The target is the phosphoribosylformylglycinamidine synthase subunit PurS from a Chloroflexota bacterium.

Target sequence: MTSYTAHIKVTLKELVNDPQGLAVKDGLKTLGFEEVNNVRVGKLIQINFDAPNEEIAREQLNEMCKKLLSNVIIENYEFVLEQG

Starting minibinder: SNEIPEELVEMVKELKKIAEEDGDFQAGEPLAWKTKGKFALLEDSEIVEEARAAISNIVYYYELLAAGIISEKEKENSKDKIIEFANEIIELAN

Predicted structure:
């Protein structure tokens, strides 16, 4: 068993409306950042876990993301895996 | 349907009640995540897959309401969507 840390980014699919992004964009324009064209808001999830090796760790991360951490209909996920 | 345990139906009803009462979405968000996790443990079926899609949407709208960085119009829409998806699960469990 080896310890891994996963850094997972969960973001909305390109064509999905982002109400948080719209509110942030409006706020930035009100503050004078008028050249802001688009804002997208996502999640960063950090998981420390044990697995026998990197290949199994990646398989388990994909299952975690599909089954719990993302809404696969409206979101994409990607991760970076570190040993330790 | 007996494919969705009564415990999970009661958890969904609580999530629905918070939305109906304009309650504490920051306090409710952990319940939404826990509920989704419990649906992920169920045996696969067409009914369970439909319920999983619905609870995933409930979690998404809870996240929007808990963060609160959305318009008042979108807050109302998010509460309506939670209620709609909760009703879908409750109907699937009948």
């Amino acid at each position: 068993m080896t310890s891994y840390t996963a850094h997972i980014k969960v973001t909305l699919k390109e064509l999905v409306n982002d109400p948080q992004g719209l509110a942030v964009k409006d706020g930035l324009k009100t503050l004078g950042f008028e050249e802001v064209n688009n804002v997208r808001v996502g999640k960063l999830i950090q998981i420390n876990f044990d697995a026998p090796n990197e290949e199994i760790a990646r398989e388990q991360l994909n299952e975690m993301c599909k089954k719990l951490l993302s809404n696969v209909i409206i979101e994409n996920y990607e991760f970076v895996l570190e040993q330790g | 349907s007996n494919e969705i345990p009564e415990e999970l139906v009661e958890m969904v009803k609580e999530l629905k009640k918070i939305a109906e009462e304009d309650g504490d979405f920051q306090a409710g968000e952990p319940l939404a995540w826990k509920t989704k996790g419990k649906f992920a443990l169920l045996e696969d079926s067409e009914i369970v897959e439909e319920a999983r899609a619905a609870i995933s949407n409930i979690v998404y709208y809870y996240e929007l309401l808990a963060a609160g960085i959305i318009s008042e119009k979108e807050k109302e829409n998010s509460k309506d969507k939670i209620i709609e998806f909760a009703n879908e699960i409750i109907e699937l469990a009948n």

All structures and binding outcomes here are computed predictions, and none comes from an assay.

The first trial takes the starting design as the template, meaning the best design so far. Introduced into the binder, K36Q/E74T gives a predicted affinity that is severely compromised. In the template, Lys36 hydrogen-bonds to the backbone of target Leu68 and Ser70 and rests against that leucine, while Glu74 lies on target Pro19. The variant has no reliable pose, perhaps because glutamine lacks lysine's reach and charge.

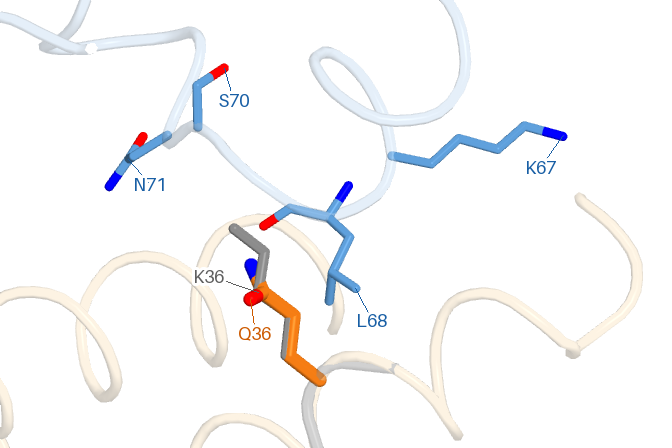
K36Q, overlaid on the template's pose, near target Lys67, Leu68, Ser70 and Asn71, with the old side chain gray, the new one orange and the target blue. These views use one predicted model apiece and draw its polar contacts as dashes; the text counts only contacts that most of the models share.

S56G/L64I likely disfavors complex formation. Both replacements lie in the binder's third helix, where Ser56 meets target Asn71 and Leu64 meets target Gln20. Glycine and the β-branched isoleucine are weaker helix formers, but with the pose uncertain, neither can be singled out.

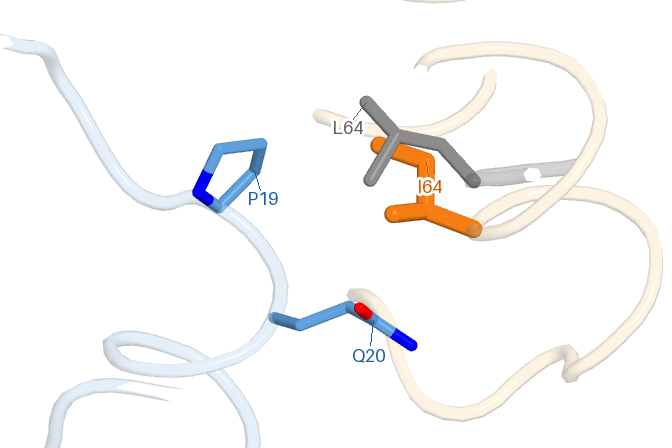
L64I beside target Pro19 and Gln20.

Y60F/I70L likely makes the binder much looser than the template. Tyr60 covers target Leu12 and Ile74, and the binder's loop residue Ile70 sits on target Pro19 and Gln20. No dependable pose emerges despite the conservative chemistry, so the tyrosine hydroxyl, the isoleucine's shape or both may matter.

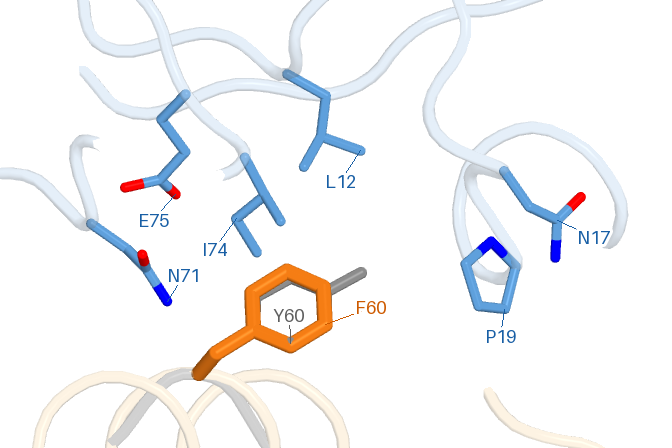
Y60F, overlaid on the template's pose, near target Leu12, Asn17, Pro19 and Ile74.

Flagging K36F/L64R: probably far looser than the template. Phenylalanine cannot donate Lys36's hydrogen bonds to the target backbone, and arginine brings charge where Leu64 lies against target Gln20. Either could explain why the model settles on no clear arrangement.

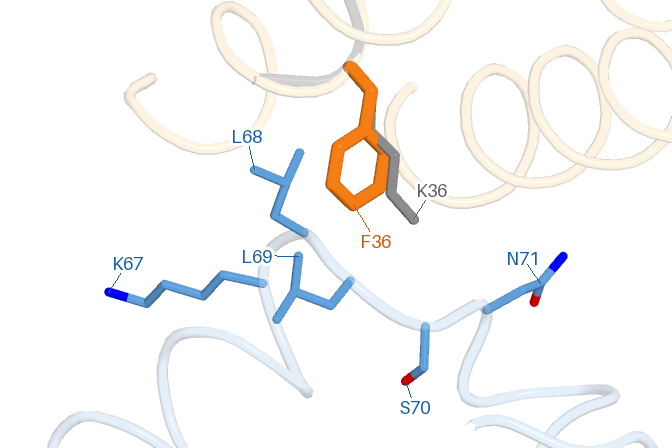
K36F, overlaid on the template's pose, near target Leu68, Ser70 and Asn71.

Under K36Q/I69T, predicted affinity for the target goes down sharply, and the pose is unresolved. The binder's Ile69, in a loop, only grazes target Pro19, Gln20, Ala23 and Val24. A second drop with Gln36 points toward the lost lysine, though the more polar threonine may contribute.

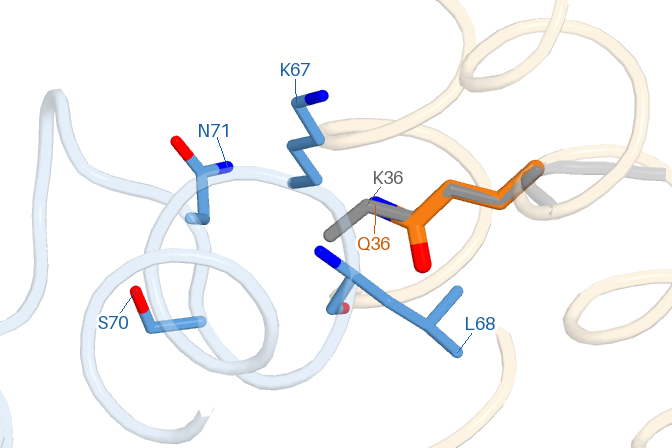
K36Q, overlaid on the template's pose, beside target Lys67, Leu68, Ser70 and Asn71.

Under the I69L/E74D variant, interaction with the target is expected to be essentially unaffected. The binder's new Leu69 settles against target Gln20, and Asp74 keeps the contact that glutamate makes with target Pro19. Both retain their chemical character, which seems sufficient here. The template stays as it is.

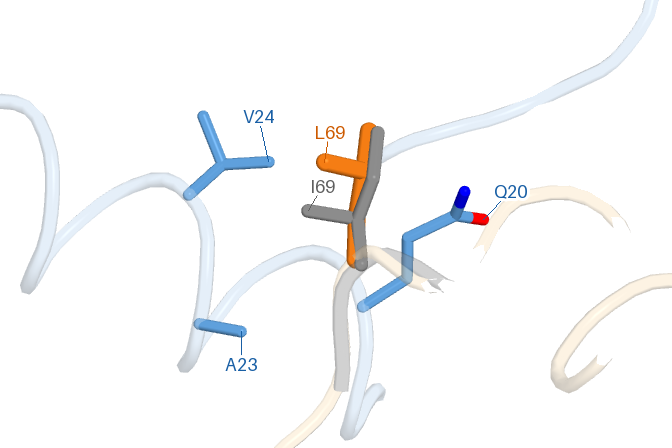
I69L beside target Gln20, Ala23 and Val24.

Introduced into the binder, S56G/N57F gives a predicted affinity that is greatly improved. Where Asn57 only brushes target Asn71, Phe57 lies against target Ile73 and Ile74, a greasy surface suited to an aromatic ring. Gly56 trades serine's packing for a backbone hydrogen bond to target Asn71, plausibly by allowing a closer approach. Since S56G also appears in the unfavorable S56G/L64I, its value may depend on its partner. This variant becomes the template.

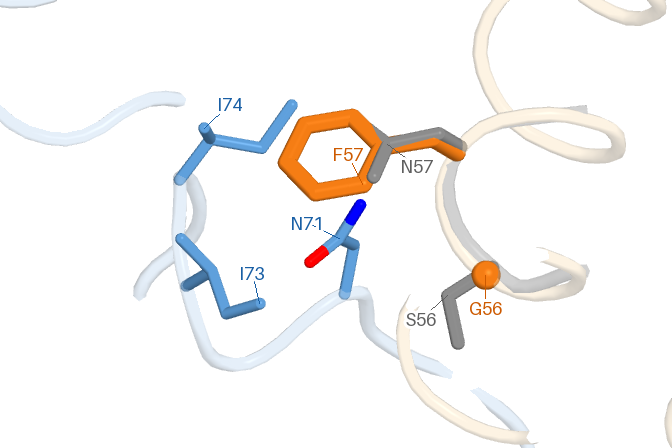
S56G/N57F beside target Asn71, Ile73 and Ile74.

W33D/I69S likely disfavors complex formation strongly. Trp33, in the binder's second helix, covers target Leu68 and Leu69, and a small, charged aspartate is a poor match for leucines. Serine also strips nonpolar surface from the binder's loop. No credible pose remains to separate these effects.

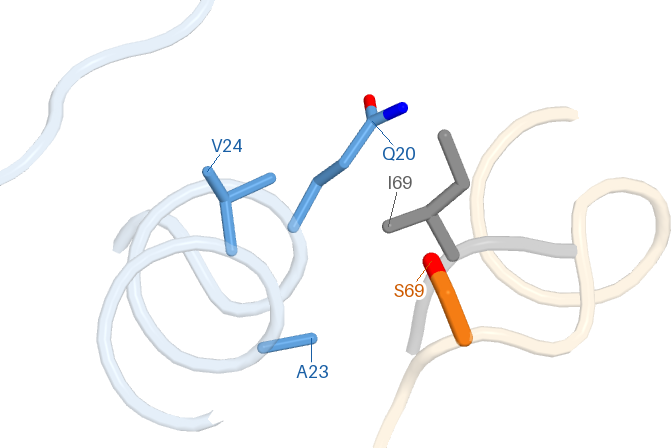
I69S beside target Gln20, Ala23 and Val24.

F57R/E74M likely makes the binder far looser than the template. Arginine puts a charge where Phe57 meets target Ile73 and Ile74, and methionine replaces the acid beside target Pro19. The pose is uncertain, but losing the ring looks the likelier cause.

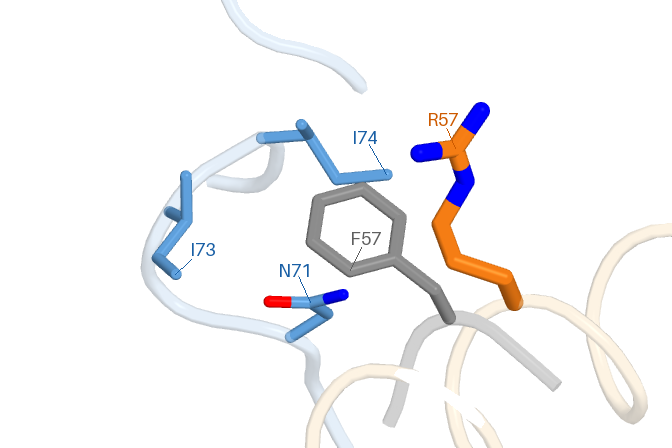
F57R beside target Asn71, Ile73 and Ile74.

Flagging F57L/I69W: probably much looser than the template. The binder's Leu57 still reaches target Ile74 but no longer packs against Ile73, while its Trp69 gains a contact with target Val24. Hydrophobicity alone may not suffice at position 57, or the tryptophan may be too bulky for the loop.

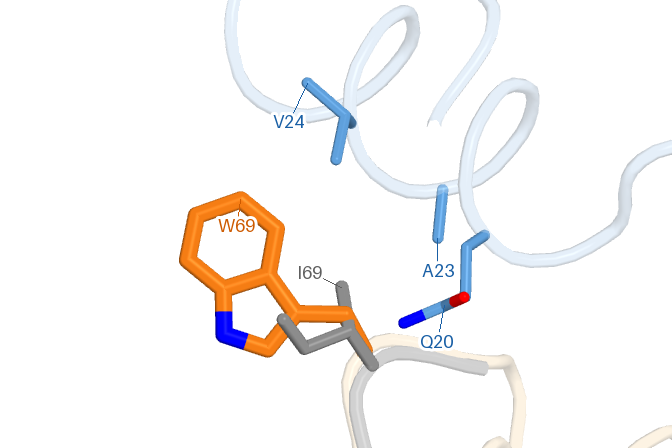
I69W beside target Gln20, Ala23 and Val24.

Under K36A/Y60Q, computed affinity for the target falls steeply. Alanine removes Lys36's hydrogen bonds to the target backbone, and glutamine removes the ring over target Leu12 and Ile74. With both anchors altered, the binder has no well-defined placement.

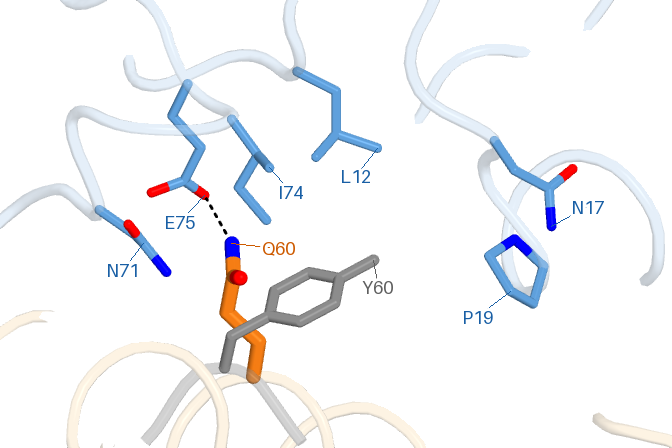
Y60Q, overlaid near target Leu12, Asn17, Pro19 and Ile74.

Under the K36F/Y60N variant, interaction with the target is predicted to be heavily disfavored. Phenylalanine offers bulk without lysine's donor group, and asparagine is probably too short and polar to cover target Leu12 and Ile74 as Tyr60 does. Again no trustworthy pose results.

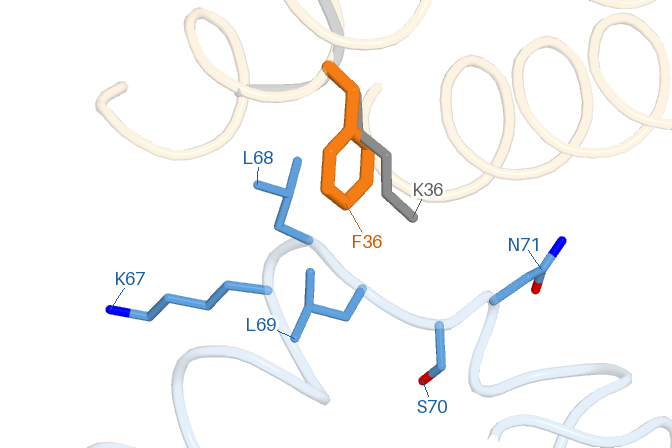
K36F, overlaid on the template's pose, beside target Lys67, Leu68, Leu69 and Ser70.

Introduced into the binder, E74A/N77E gives a predicted affinity that is improved. Both replacements lie in the fourth helix. Ala74 touches target Pro19 more lightly than glutamate does, and neither Asn77 nor Glu77 holds a steady contact with the target. The contacts do not explain the gain, though both new residues are good helix formers. The pair is carried into the template.

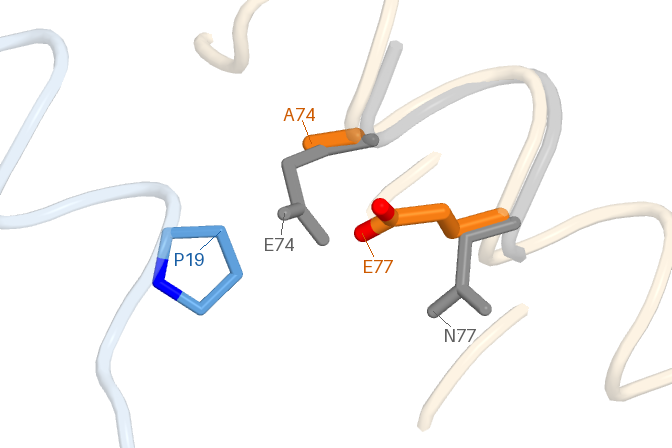
E74A/N77E with target Pro19.

G56N/F57S likely disfavors complex formation by a wide margin, and the pose becomes uncertain. Asparagine adds bulk where the backbone of Gly56 bonds to target Asn71, and serine can hardly cover target Ile73 and Ile74 as Phe57 does.

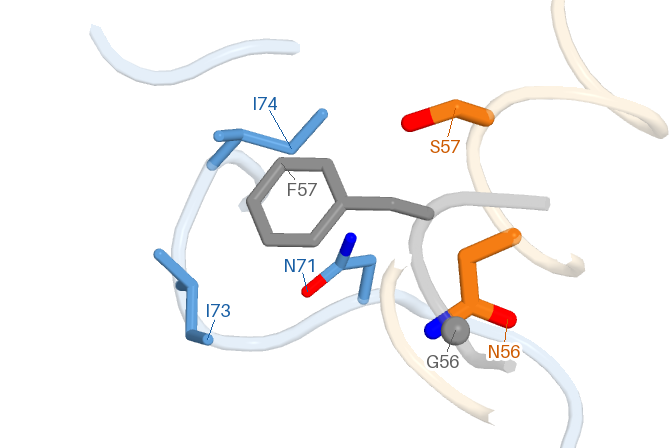
G56N/F57S beside target Asn71, Ile73 and Ile74.

K36I/I69L likely makes the binder much looser than the template. Ile36 merely skims target Lys67 and Leu68, without lysine's hydrogen bonds, and the bond from Gly56 to target Asn71 disappears too. The binder's Leu69 stays in light contact with the target. Because I69L is tolerated alongside E74D, K36I is the stronger suspect.

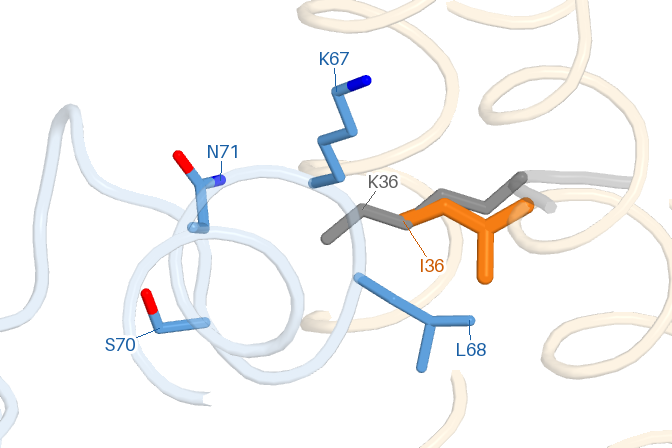
K36I beside target Lys67, Leu68, Ser70 and Asn71.

Flagging E63D/A74L: probably far looser than the template. Glu63, in the third helix, both leans on target Lys43 and forms a salt bridge with it. The shorter Asp63 keeps the bridge but loses the packing, and is no longer close to the like charge of target Glu75. The binder's Leu74 restores packing on target Pro19. These modest changes do not readily explain so large a drop.

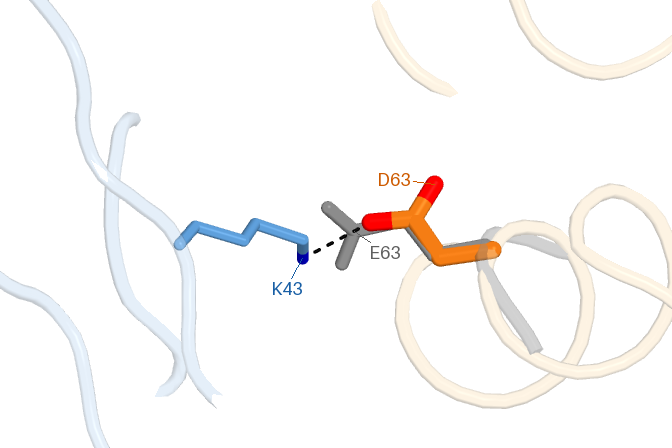
E63D beside target Lys43.

Under A53G/Y60R, modelled affinity for the target goes down markedly. Gly53, like alanine, only grazes target Ile73. Arg60 keeps the contacts with target Leu12 and Ile74 and adds a salt bridge to target Asp18, but the binder's Leu64 loses its hold on target Gln20. The new charge pair may come at the cost of overall fit, or glycine may weaken the third helix.

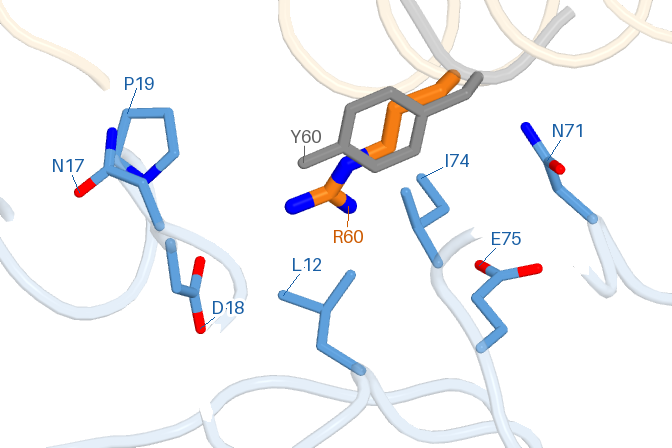
Y60R beside target Leu12, Asp18, Pro19 and Ile74.

Under the G56V/I69K variant, interaction with the target is expected to be strongly disfavored. Valine probably crowds the site where Gly56 bonds to target Asn71, and lysine brings charge near target Ala23 and Val24, which the binder's Ile69 skims. Without a convincing pose, both explanations remain inferences.

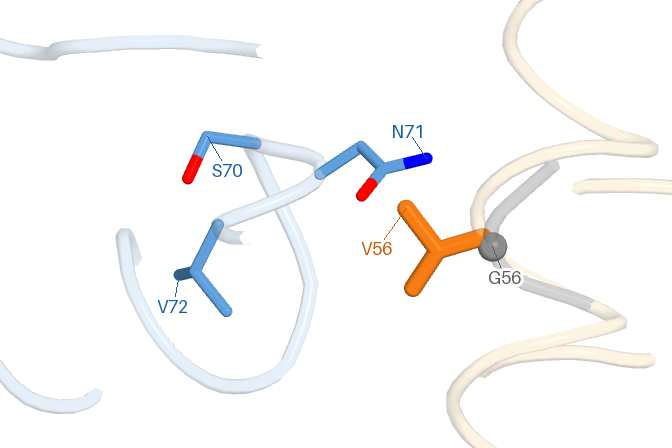
G56V, overlaid on the template's pose, near target Ser70, Asn71 and Val72.

The best design overall carries S56G/N57F/E74A/N77E. It is predicted to bind far better than the starting design, and its interface is modelled with confidence.

Final minibinder: SNEIPEELVEMVKELKKIAEEDGDFQAGEPLAWKTKGKFALLEDSEIVEEARAAIGFIVYYYELLAAGIISEKAKEESKDKIIEFANEIIELAN

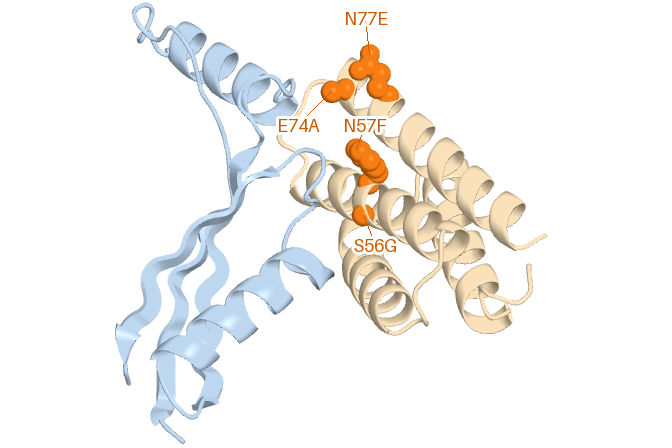
The whole final complex, with the target pale blue, the binder pale orange and side chains that differ from the start as orange spheres.

The predictions favor a binder that covers this target's hydrophobic residues with aromatic rings: Trp33 on target Leu68 and Leu69, Phe57 on target Ile73 and Ile74, and Tyr60 on target Leu12 and Ile74. Between these patches, they favor a long, charged donor, Lys36, for the backbone of target Leu68 and Ser70, and a minimal residue, Gly56, whose backbone can reach target Asn71. The binder's Leu64 and Ile70 supply aliphatic cover for target Pro19 and Gln20, and Glu63 has the length and charge to both pack and pair with target Lys43.

At the binder's periphery, isoleucine or leucine appears acceptable at position 69, and Ala74 with Glu77 is preferred despite little contact. The predictions argue against replacing Lys36, putting small or charged residues in place of the rings, or adding bulk at position 56. An extra contact or salt bridge does not by itself signal a better design. Every replacement is tested in a pair, so these preferences are firmer for combinations than for any single residue.